# Fitting a minibinder to a HutD family protein

The binder covers a stretch of beta strands and adjoining loops on a HutD family protein from Aquitalea, a surface that mixes aromatic and aliphatic side chains with polar and charged ones. The binder, a 77-residue minibinder, meets it with helices and a C-terminal loop, its tail.

Target sequence: MHTLSARNYLTTPWKNGGGTTRQILISPPDATLDNFDYRISMASVASDGPFSQFAGVDRQLLLLDGQGLLLQRGDGSHSLLDRDSQPLAFAGEEPIHSQLQDGAVTDFNIMTRRERFRQQVESFQLCGQHQLQSRDDVLLVVLAAGNALTIQREDGRRCTLQTQDALLLETGTNLTICSTEQARIIVVRLNRHGPA

Starting binder: DLEERALRVLRENGLEEEYEELMEILERLNDKAAAFRFIKRVAEGASPEVEDAFYSIKFLYFLRLREAKGSLAVNEQ

Modelled complex:
Amino acid sequence: MHTLSARNYLTTPWKNGGGTTRQILISPPDATLDNFDYRISMASVASDGPFSQFAGVDRQLLLLDGQGLLLQRGDGSHSLLDRDSQPLAFAGEEPIHSQLQDGAVTDFNIMTRRERFRQQVESFQLCGQHQLQSRDDVLLVVLAAGNALTIQREDGRRCTLQTQDALLLETGTNLTICSTEQARIIVVRLNRHGPA
Amino acid sequence: DLEERALRVLRENGLEEEYEELMEILERLNDKAAAFRFIKRVAEGASPEVEDAFYSIKFLYFLRLREAKGSLAVNEQ
């Protein structure tokens, strides 16, 4: 069990001056954008523009804050992403061009090396208690919105996440998560697959 | 070509008046947010095809304006 505090996320301004990326997690820890197995990040987006492309990478994208982000897909169709949208899955090679719909947004990115990992991502509102089981190689729990999330392991250990903090867990852990006010939770599950 | 496909979809669905209203918002007001709110209203409950057609028209309109000003640099996400 490892707590990731939002104040410690590596923050990188974009070269175009139109946004910033905050890296929540990268694996291996010394990986670059060319060779990571998985990378989880948030972006503050203040400009329209095409996305970076990542060969051999599968992606999912959520909107955390803002009114909307319109994506032109590789086939010319469009996907609207707003705060109520389900995660949008796409290949890292897909040419994506985005437009802000009404002001800046913050989004949440999950990237995995296609040949090494598969991802399952869910987002939901929580007021009360919710049980999670980890049977995955990697479980990440993020407090995407809300003031606090209390997490209690079945072994009695407890921690509290603040806004945008994350908890990284290994397989075989049962958890109860609790919020006394409405909170938005993101759960990321990663599993190894395929030949090495 | 994408614009022509979008117009065909809207015509086939009897939405020519809505197209003209969207173009009024885009050309007269040049207002992304107003166009976005209009589309959300008129495409509520519409097929994915129709929704995509409206968003294509809006997307291409603002893309052409940005290209006329000279550059779109990569968003590094």
């Amino acid at each position: 069990m490892h707590t990731l505090s939002a104040r410690n996320y590596l923050t990188t301004p974009w070269k175009n001056g139109g946004g910033t990326t905050r890296q929540i997690l990268i694996s291996p820890p010394d990986a670059t954008l060319d060779n990571f197995d998985y990378r989880i990040s948030m972006a503050s987006v203040a400009s329209d523009g095409p996305f970076s492309q990542f060969a051999g990478v599968d992606r999912q994208l959520l909107l955390l804050d803002g009114q909307g982000l319109l994506l032109q897909r590789g086939d010319g169709s469009h996907s609207l992403l707003d705060r109520d949208s389900q995660p949008l899955a796409f290949a890292g090679e897909e040419p994506i061009h985005s437009q802000l719909q009404d002001g800046a947004v913050t989004d949440f990115n999950i990237m995995t090396r296609r040949e090494r990992f598969r991802q399952q991502v869910e987002s939901f509102q929580l007021c009360g208690q919710h049980q999670l089981q980890s049977r995955d190689d990697v479980l990440l729990v993020v407090l995407a919105a809300g003031n606090a999330l209390t997490i209690q392991r079945e072994d009695g250990r407890r921690c509290t996440l603040q806004t945008q903090d994350a908890l990284l867990l290994e397989t075989g852990t049962n958890l109860t998560i609790c919020s006394t006010e409405q909170a938005r939770i993101i759960v990321v599950r990663l599993n190894r697959h395929g030949p090495a | 070509d994408l614009e022509e496909r979008a117009l065909r979809v809207l015509r086939e669905n009897g939405l020519e008046e809505e197209y003209e209203e969207l173009m009024e918002i885009l050309e007269r007001l040049n207002d992304k947010a107003a166009a976005f709110r209009f589309i959300k209203r008129v495409a509520e409950g519409a097929s994915p095809e129709v929704e995509d057609a409206f968003y294509s028209i809006k997307f291409l309109y603002f893309l052409r304006l940005r290209e006329a000003k000279g550059s779109l640099a990569v968003n590094e996400q």

Every verdict on binding here comes from a prediction, and the structures too are computed rather than measured. Each round mutates the incumbent, the best design so far, and is judged against it. Mutations always belong to the binder, and target residues are identified as such.

## Round 1

Is complex formation predicted to be favoured or disfavoured by Y55L+A73K? Disfavoured, so the starting design stays. In helix 4, L55 still rests against target L70, as the tyrosine did, but nearby binder D52 loses contacts with target S77 and H78. In the tail, K73 lacks alanine's backbone hydrogen bond to target N16. Either mutation could be responsible.

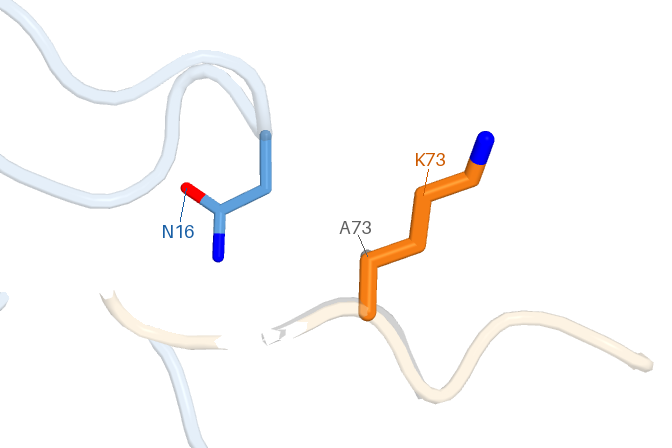
A73K beside target N16, with the old side chain gray, the new one orange and the target blue. These views use one predicted model apiece and draw its polar contacts as dashes; only those that persist from model to model count as bonds in the text.

## Round 2

True or false: R37A+N75D would outperform the incumbent in predicted binding? False, it falls far short and is dropped. R37 in helix 3 only grazed the target, whereas binder N75 lay against target W14 and hydrogen-bonded to target N16, S47, P50 and S52. D75 manages only a backbone bond to target S52, and its tail neighbours loosen. Aspartate adds charge and removes a hydrogen-bond donor, which probably disrupts this network.

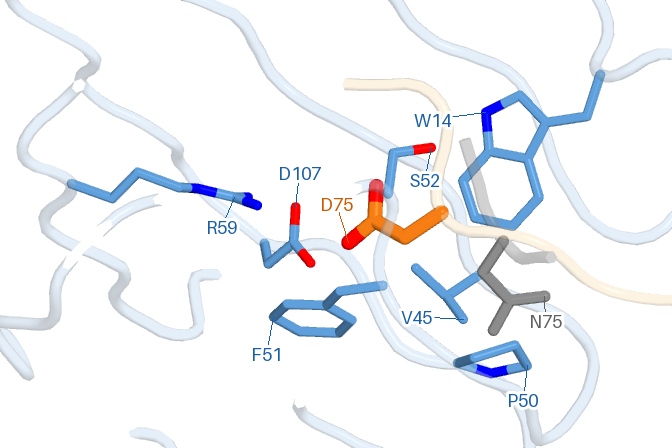
N75D among target residues including W14, P50, F51 and S52.

## Round 3

What does F36L+F59R+L72F+N75H do to predicted affinity? It lowers it sharply, and nothing is kept. The variant cannot be placed reliably on the target, so its contacts are unknown. Previously, F59 in helix 4 nestled among target L70, Q72, H78, H97 and Q99, while binder N75 secured the tail. Charge at the former site or a ring at the latter may be disruptive, but no mutation is isolated.

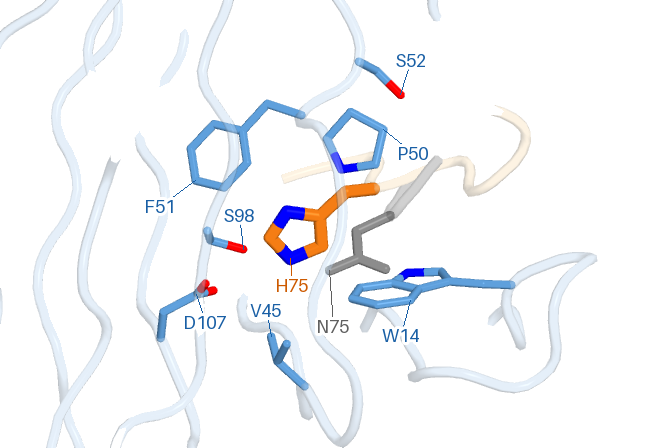
N75H with target W14, V45, P50, F51 and S52.

## Round 4

Does K32R+A73K hurt modelled binding? No, it helps, and both mutations enter the incumbent. In helix 3, R32 preserves lysine's salt bridge to target D48, adds a hydrogen bond to the backbone of target L100 and leans on target Q101. Arginine's broad guanidinium group plausibly bridges these partners. Binder K73 lies against target N16 in place of alanine's backbone bond. It also appeared in the losing round 1, so its own contribution is uncertain.

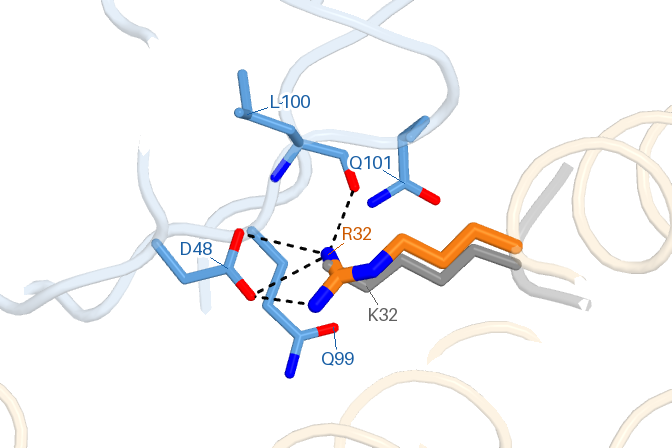
K32R with target D48, Q99, L100 and Q101.

## Round 5

What would you expect from D52N+L72W? Expect roughly unchanged binding, which leaves the incumbent in place. In the tail, leucine reached target H97, and the larger W72 also covers target D48, G49 and P50. In helix 4, N52 keeps a hydrogen bond to the backbone of target H78 but leaves target S77. The effects may cancel, or both may be small.

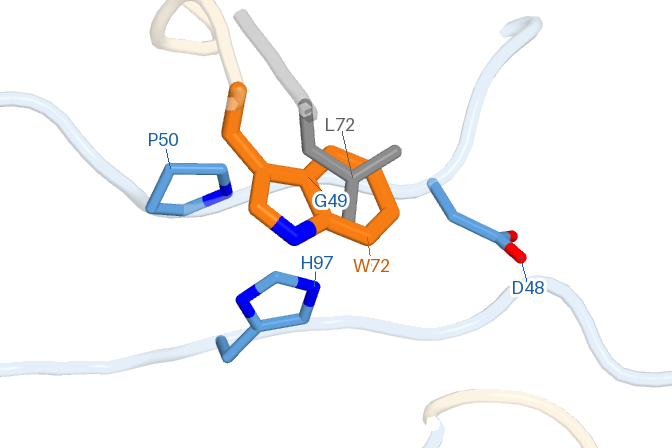
L72W with target D48, G49, P50 and H97.

## Round 6

Does F36Y+E76N favour or disfavour the computed complex? It strongly disfavours it, and both are discarded. In helix 3, Y36 stays against target L80 and Q101 and hydrogen-bonds to the backbone of target Q67. The tail changes more: binder E76 hydrogen-bonded to target W14, K15 and T21, but N76 merely brushes target N16. Binder Q77 also loses its backbone bond to target R59. The loosened tail is the likelier cause.

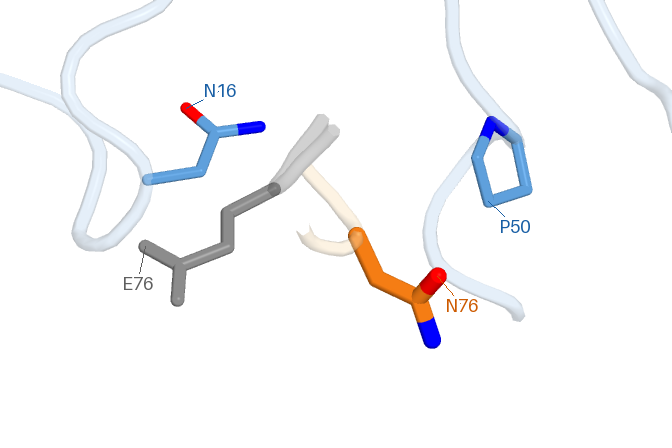
E76N near target N16 and P50, with the old binder laid onto the new pose.

## Round 7

Is it true that Y55R+N75R would beat the incumbent in predicted binding? No, it does far worse and is rejected. No dependable bound arrangement emerges. Binder Y55 had rested on target L70, and binder N75 had fitted beside target W14 and G49. A long, charged arginine may suit neither setting, though there are no new contacts to confirm this.

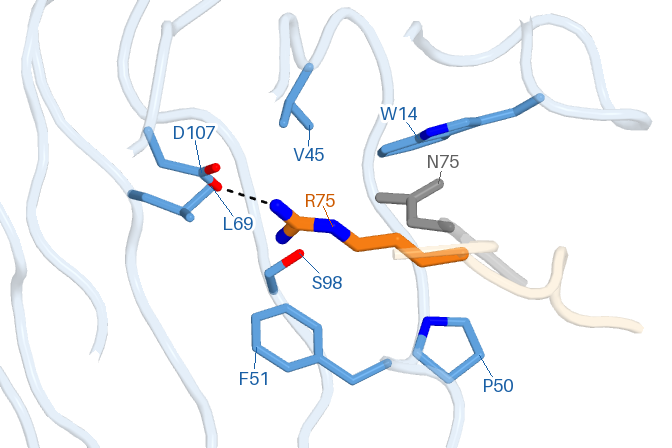
N75R with target W14, V45, P50, F51 and D107.

## Round 8

How does A33P+L60E change predicted affinity? It raises it, and both carry forward. P33 sits against target D102 as alanine did, perhaps stiffening this part of helix 3. In helix 4, leucine hardly reached target Q72, whereas E60 hydrogen-bonds to it, pairing a carboxylate with an amide. Target H78 gains contact with binder Y55 while losing its bond to binder S56. The credit cannot be divided.

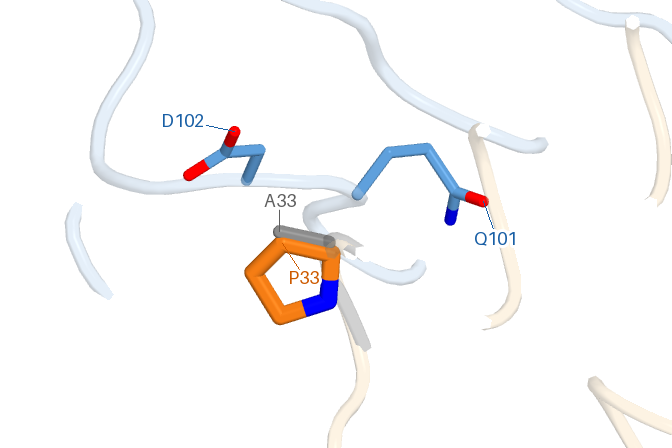
A33P beside target Q101 and D102.

## Round 9

Does L2I+Y55L+S56F+E60Q harm predicted binding? Yes, severely, so the incumbent stands. F56 makes fuller contact with target H78 than serine did, but L55 gives up tyrosine's reach to target H78 and L80. Q60 loses the bond to target Q72, and I2 in helix 1 eases away from target G76. Together these losses seem to outweigh the new aromatic contact.

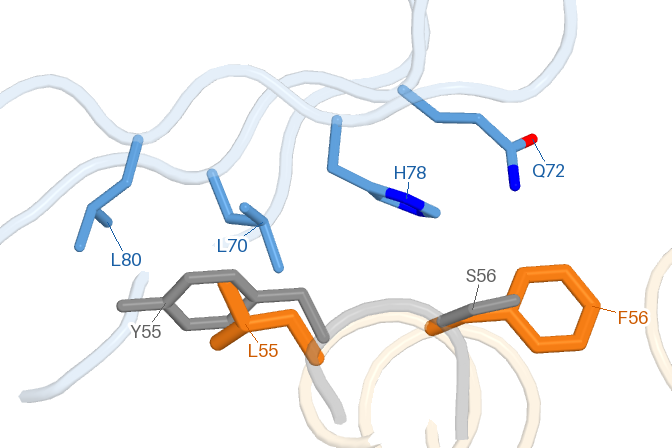
Y55L+S56F with target L70, Q72, H78 and L80.

## Round 10

What should you expect with F36T+Q77T? Expect much weaker binding; neither is retained. T36 hydrogen-bonds to target Q101 but abandons phenylalanine's contacts with target Q67 and L80. At the tail's tip, T77 keeps most of glutamine's partners and adds a bond to target N109, yet no longer reaches target A43. Binder E76 also loses its backbone bond to target W14. The shorter side chains may leave both sites underfilled.

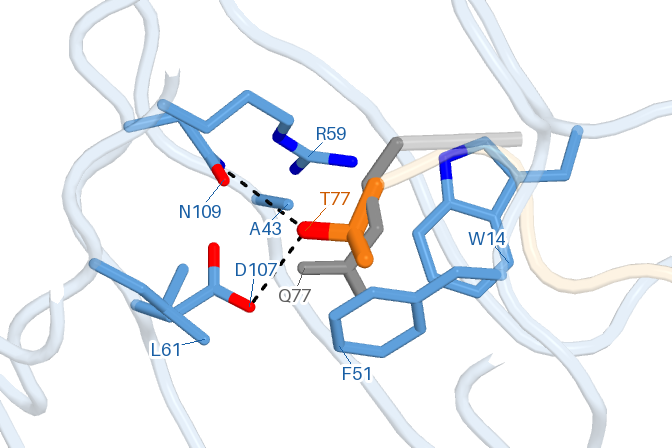
Q77T with target W14, A43, F51, D107 and N109.

## Round 11

Is the modelled complex favoured or disfavoured by R32F+Q77Y? Heavily disfavoured, and the pair is set aside. F32 cannot reproduce arginine's salt bridge to target D48 or its bond to target L100. Y77 reaches target F54, L61 and N109 but leaves target W14, while binder N75 and E76 shed contacts. Lost charge pairing and a crowded tail are both plausible causes.

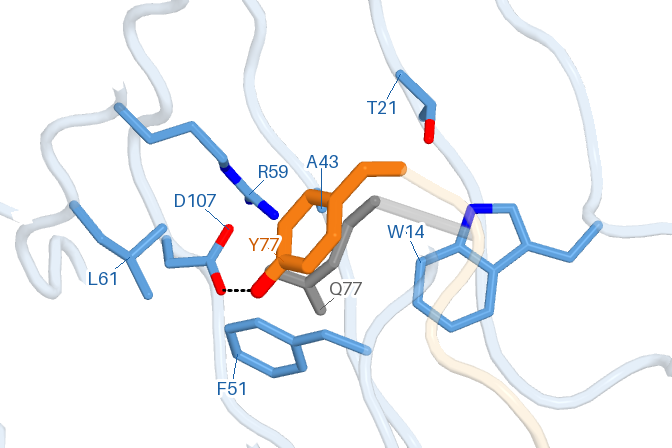
Q77Y with target W14, A43, F51, R59, L61 and D107.

## Round 12

True or false: D52N+Y55L+L72W+V74E is predicted to outperform the incumbent? False, it underperforms and is not adopted. W72 again spreads over target D48, G49 and P50, and E74 adds a hydrogen bond to target S52 that valine lacked. However, N52 retains only its bond to the backbone of target H78, and L55 loses contact with that histidine. Since D52N+L72W was about neutral earlier, suspicion falls on Y55L or V74E.

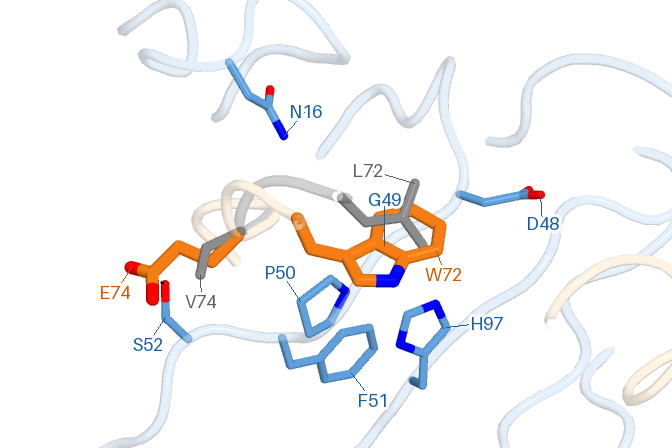
V74E+L72W with target N16, D48, P50, S52 and H97.

## Round 13

What does S56T+R66A do to computed affinity? It raises it, and both join the incumbent. Serine only skimmed target H78, while T56 hydrogen-bonds to it and presses against it, possibly helped by its extra methyl group. Further along helix 4, A66 forfeits arginine's salt bridge to target D48. That bridge appears dispensable here, although neither mutation is tested alone.

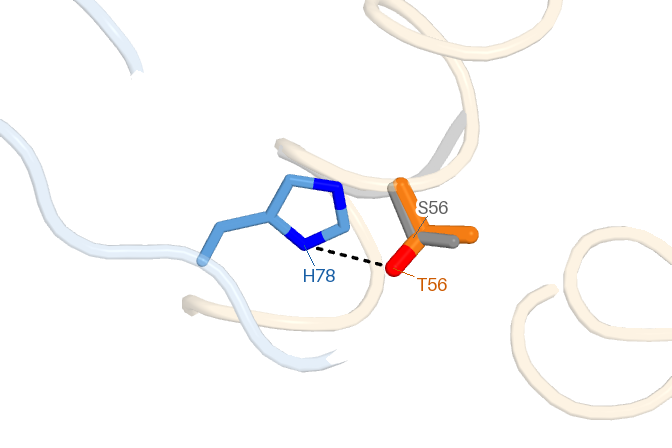
S56T beside target H78.

## Round 14

Does F36L+D52N+L63K+L72W hurt predicted binding? No, it helps, and all are kept. W72 covers target D48, G49, P50 and H97, where the incumbent's leucine made no lasting contact. N52 preserves aspartate's contacts and adds a bond to the backbone of target G76, something an amide donor allows. L36 retains only target Q101, K63 remains as peripheral as leucine was, and binder T56 loses its hold on target H78. Because D52N+L72W only tied before, the gain may depend on the accompanying mutations or the changed incumbent.

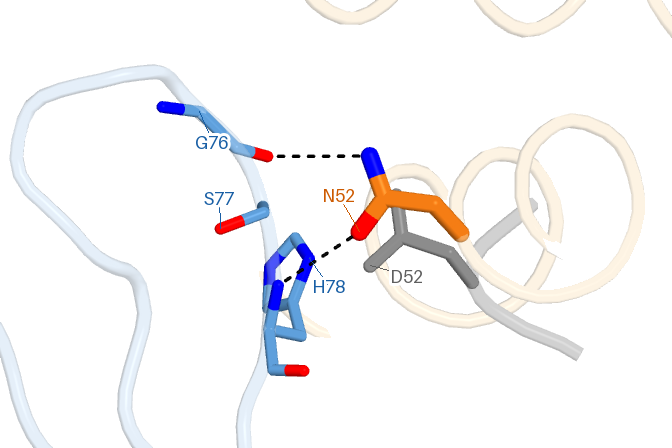
D52N with target G76, S77 and H78.

## Round 15

What would you expect of R32H+F59N? Expect far weaker binding, so the incumbent is unchanged. The prediction yields no trustworthy placement. Histidine is shorter than arginine and mostly neutral, making it an unlikely salt-bridge partner for target D48. Asparagine lacks the ring that binder F59 laid among target L70, H78 and H97. Either loss could explain the drop.

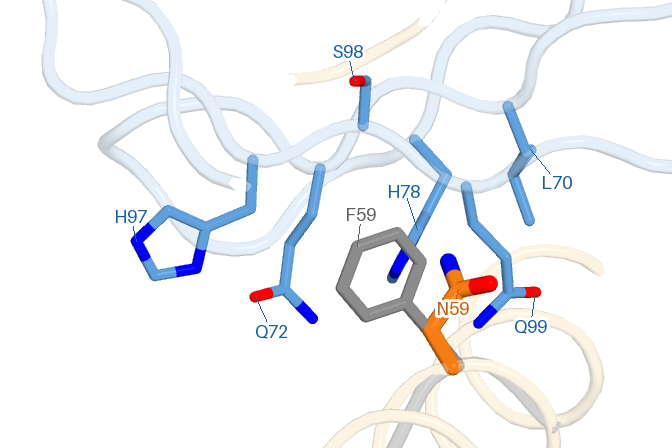
F59N with target L70, Q72, H78, H97, S98 and Q99, the variant laid onto the earlier design's pose.

## The resulting design

The best design comes from round 14 and is predicted to bind far better than the start, with a confidently modelled interface. It carries K32R+A33P+F36L+D52N+S56T+L60E+L63K+R66A+L72W+A73K.

Final binder: DLEERALRVLRENGLEEEYEELMEILERLNDRPAALRFIKRVAEGASPEVENAFYTIKFEYFKRLAEAKGSWKVNEQ

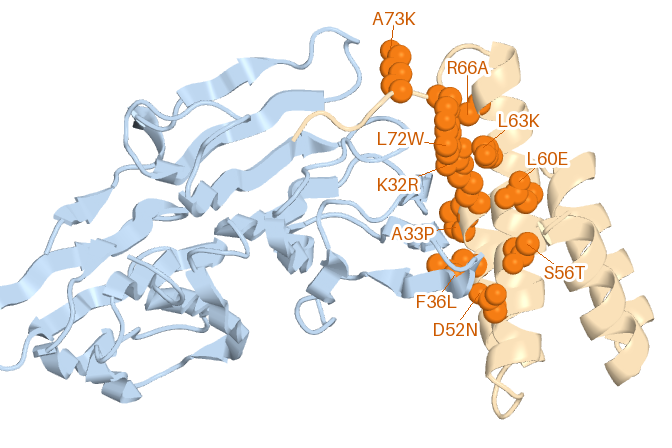
The whole final complex, with the target pale blue, the binder pale orange and side chains that differ from the start as orange spheres.

## What this target wants

Along the target's strands, the predictions favour aromatic side chains at binder positions 55 and 59, covering target L70 and H78. Polar partners surround them: binder N52 for target G76 and H78, binder K58 for target Q99 and Q101, and binder E60 for target Q72. In helix 3, they favour arginine at 32 to span target D48 and L100, and accept proline at 33 and phenylalanine or leucine at 36.

In the tail, the predictions favour keeping the amide, acid and amide of N75, E76 and Q77, which finish with hydrogen bonds to target partners including S52, N16 and D107, respectively. Binder position 72 has room for tryptophan over target P50, and 73 accommodates lysine beside target N16.

The changes to avoid are replacing binder Y55, F59 or positions 75 to 77, and removing the positive charge at 32. Every such variant is predicted to bind worse, even when it gains new contacts. Because mutations always came in groups, these preferences for individual positions remain inferences.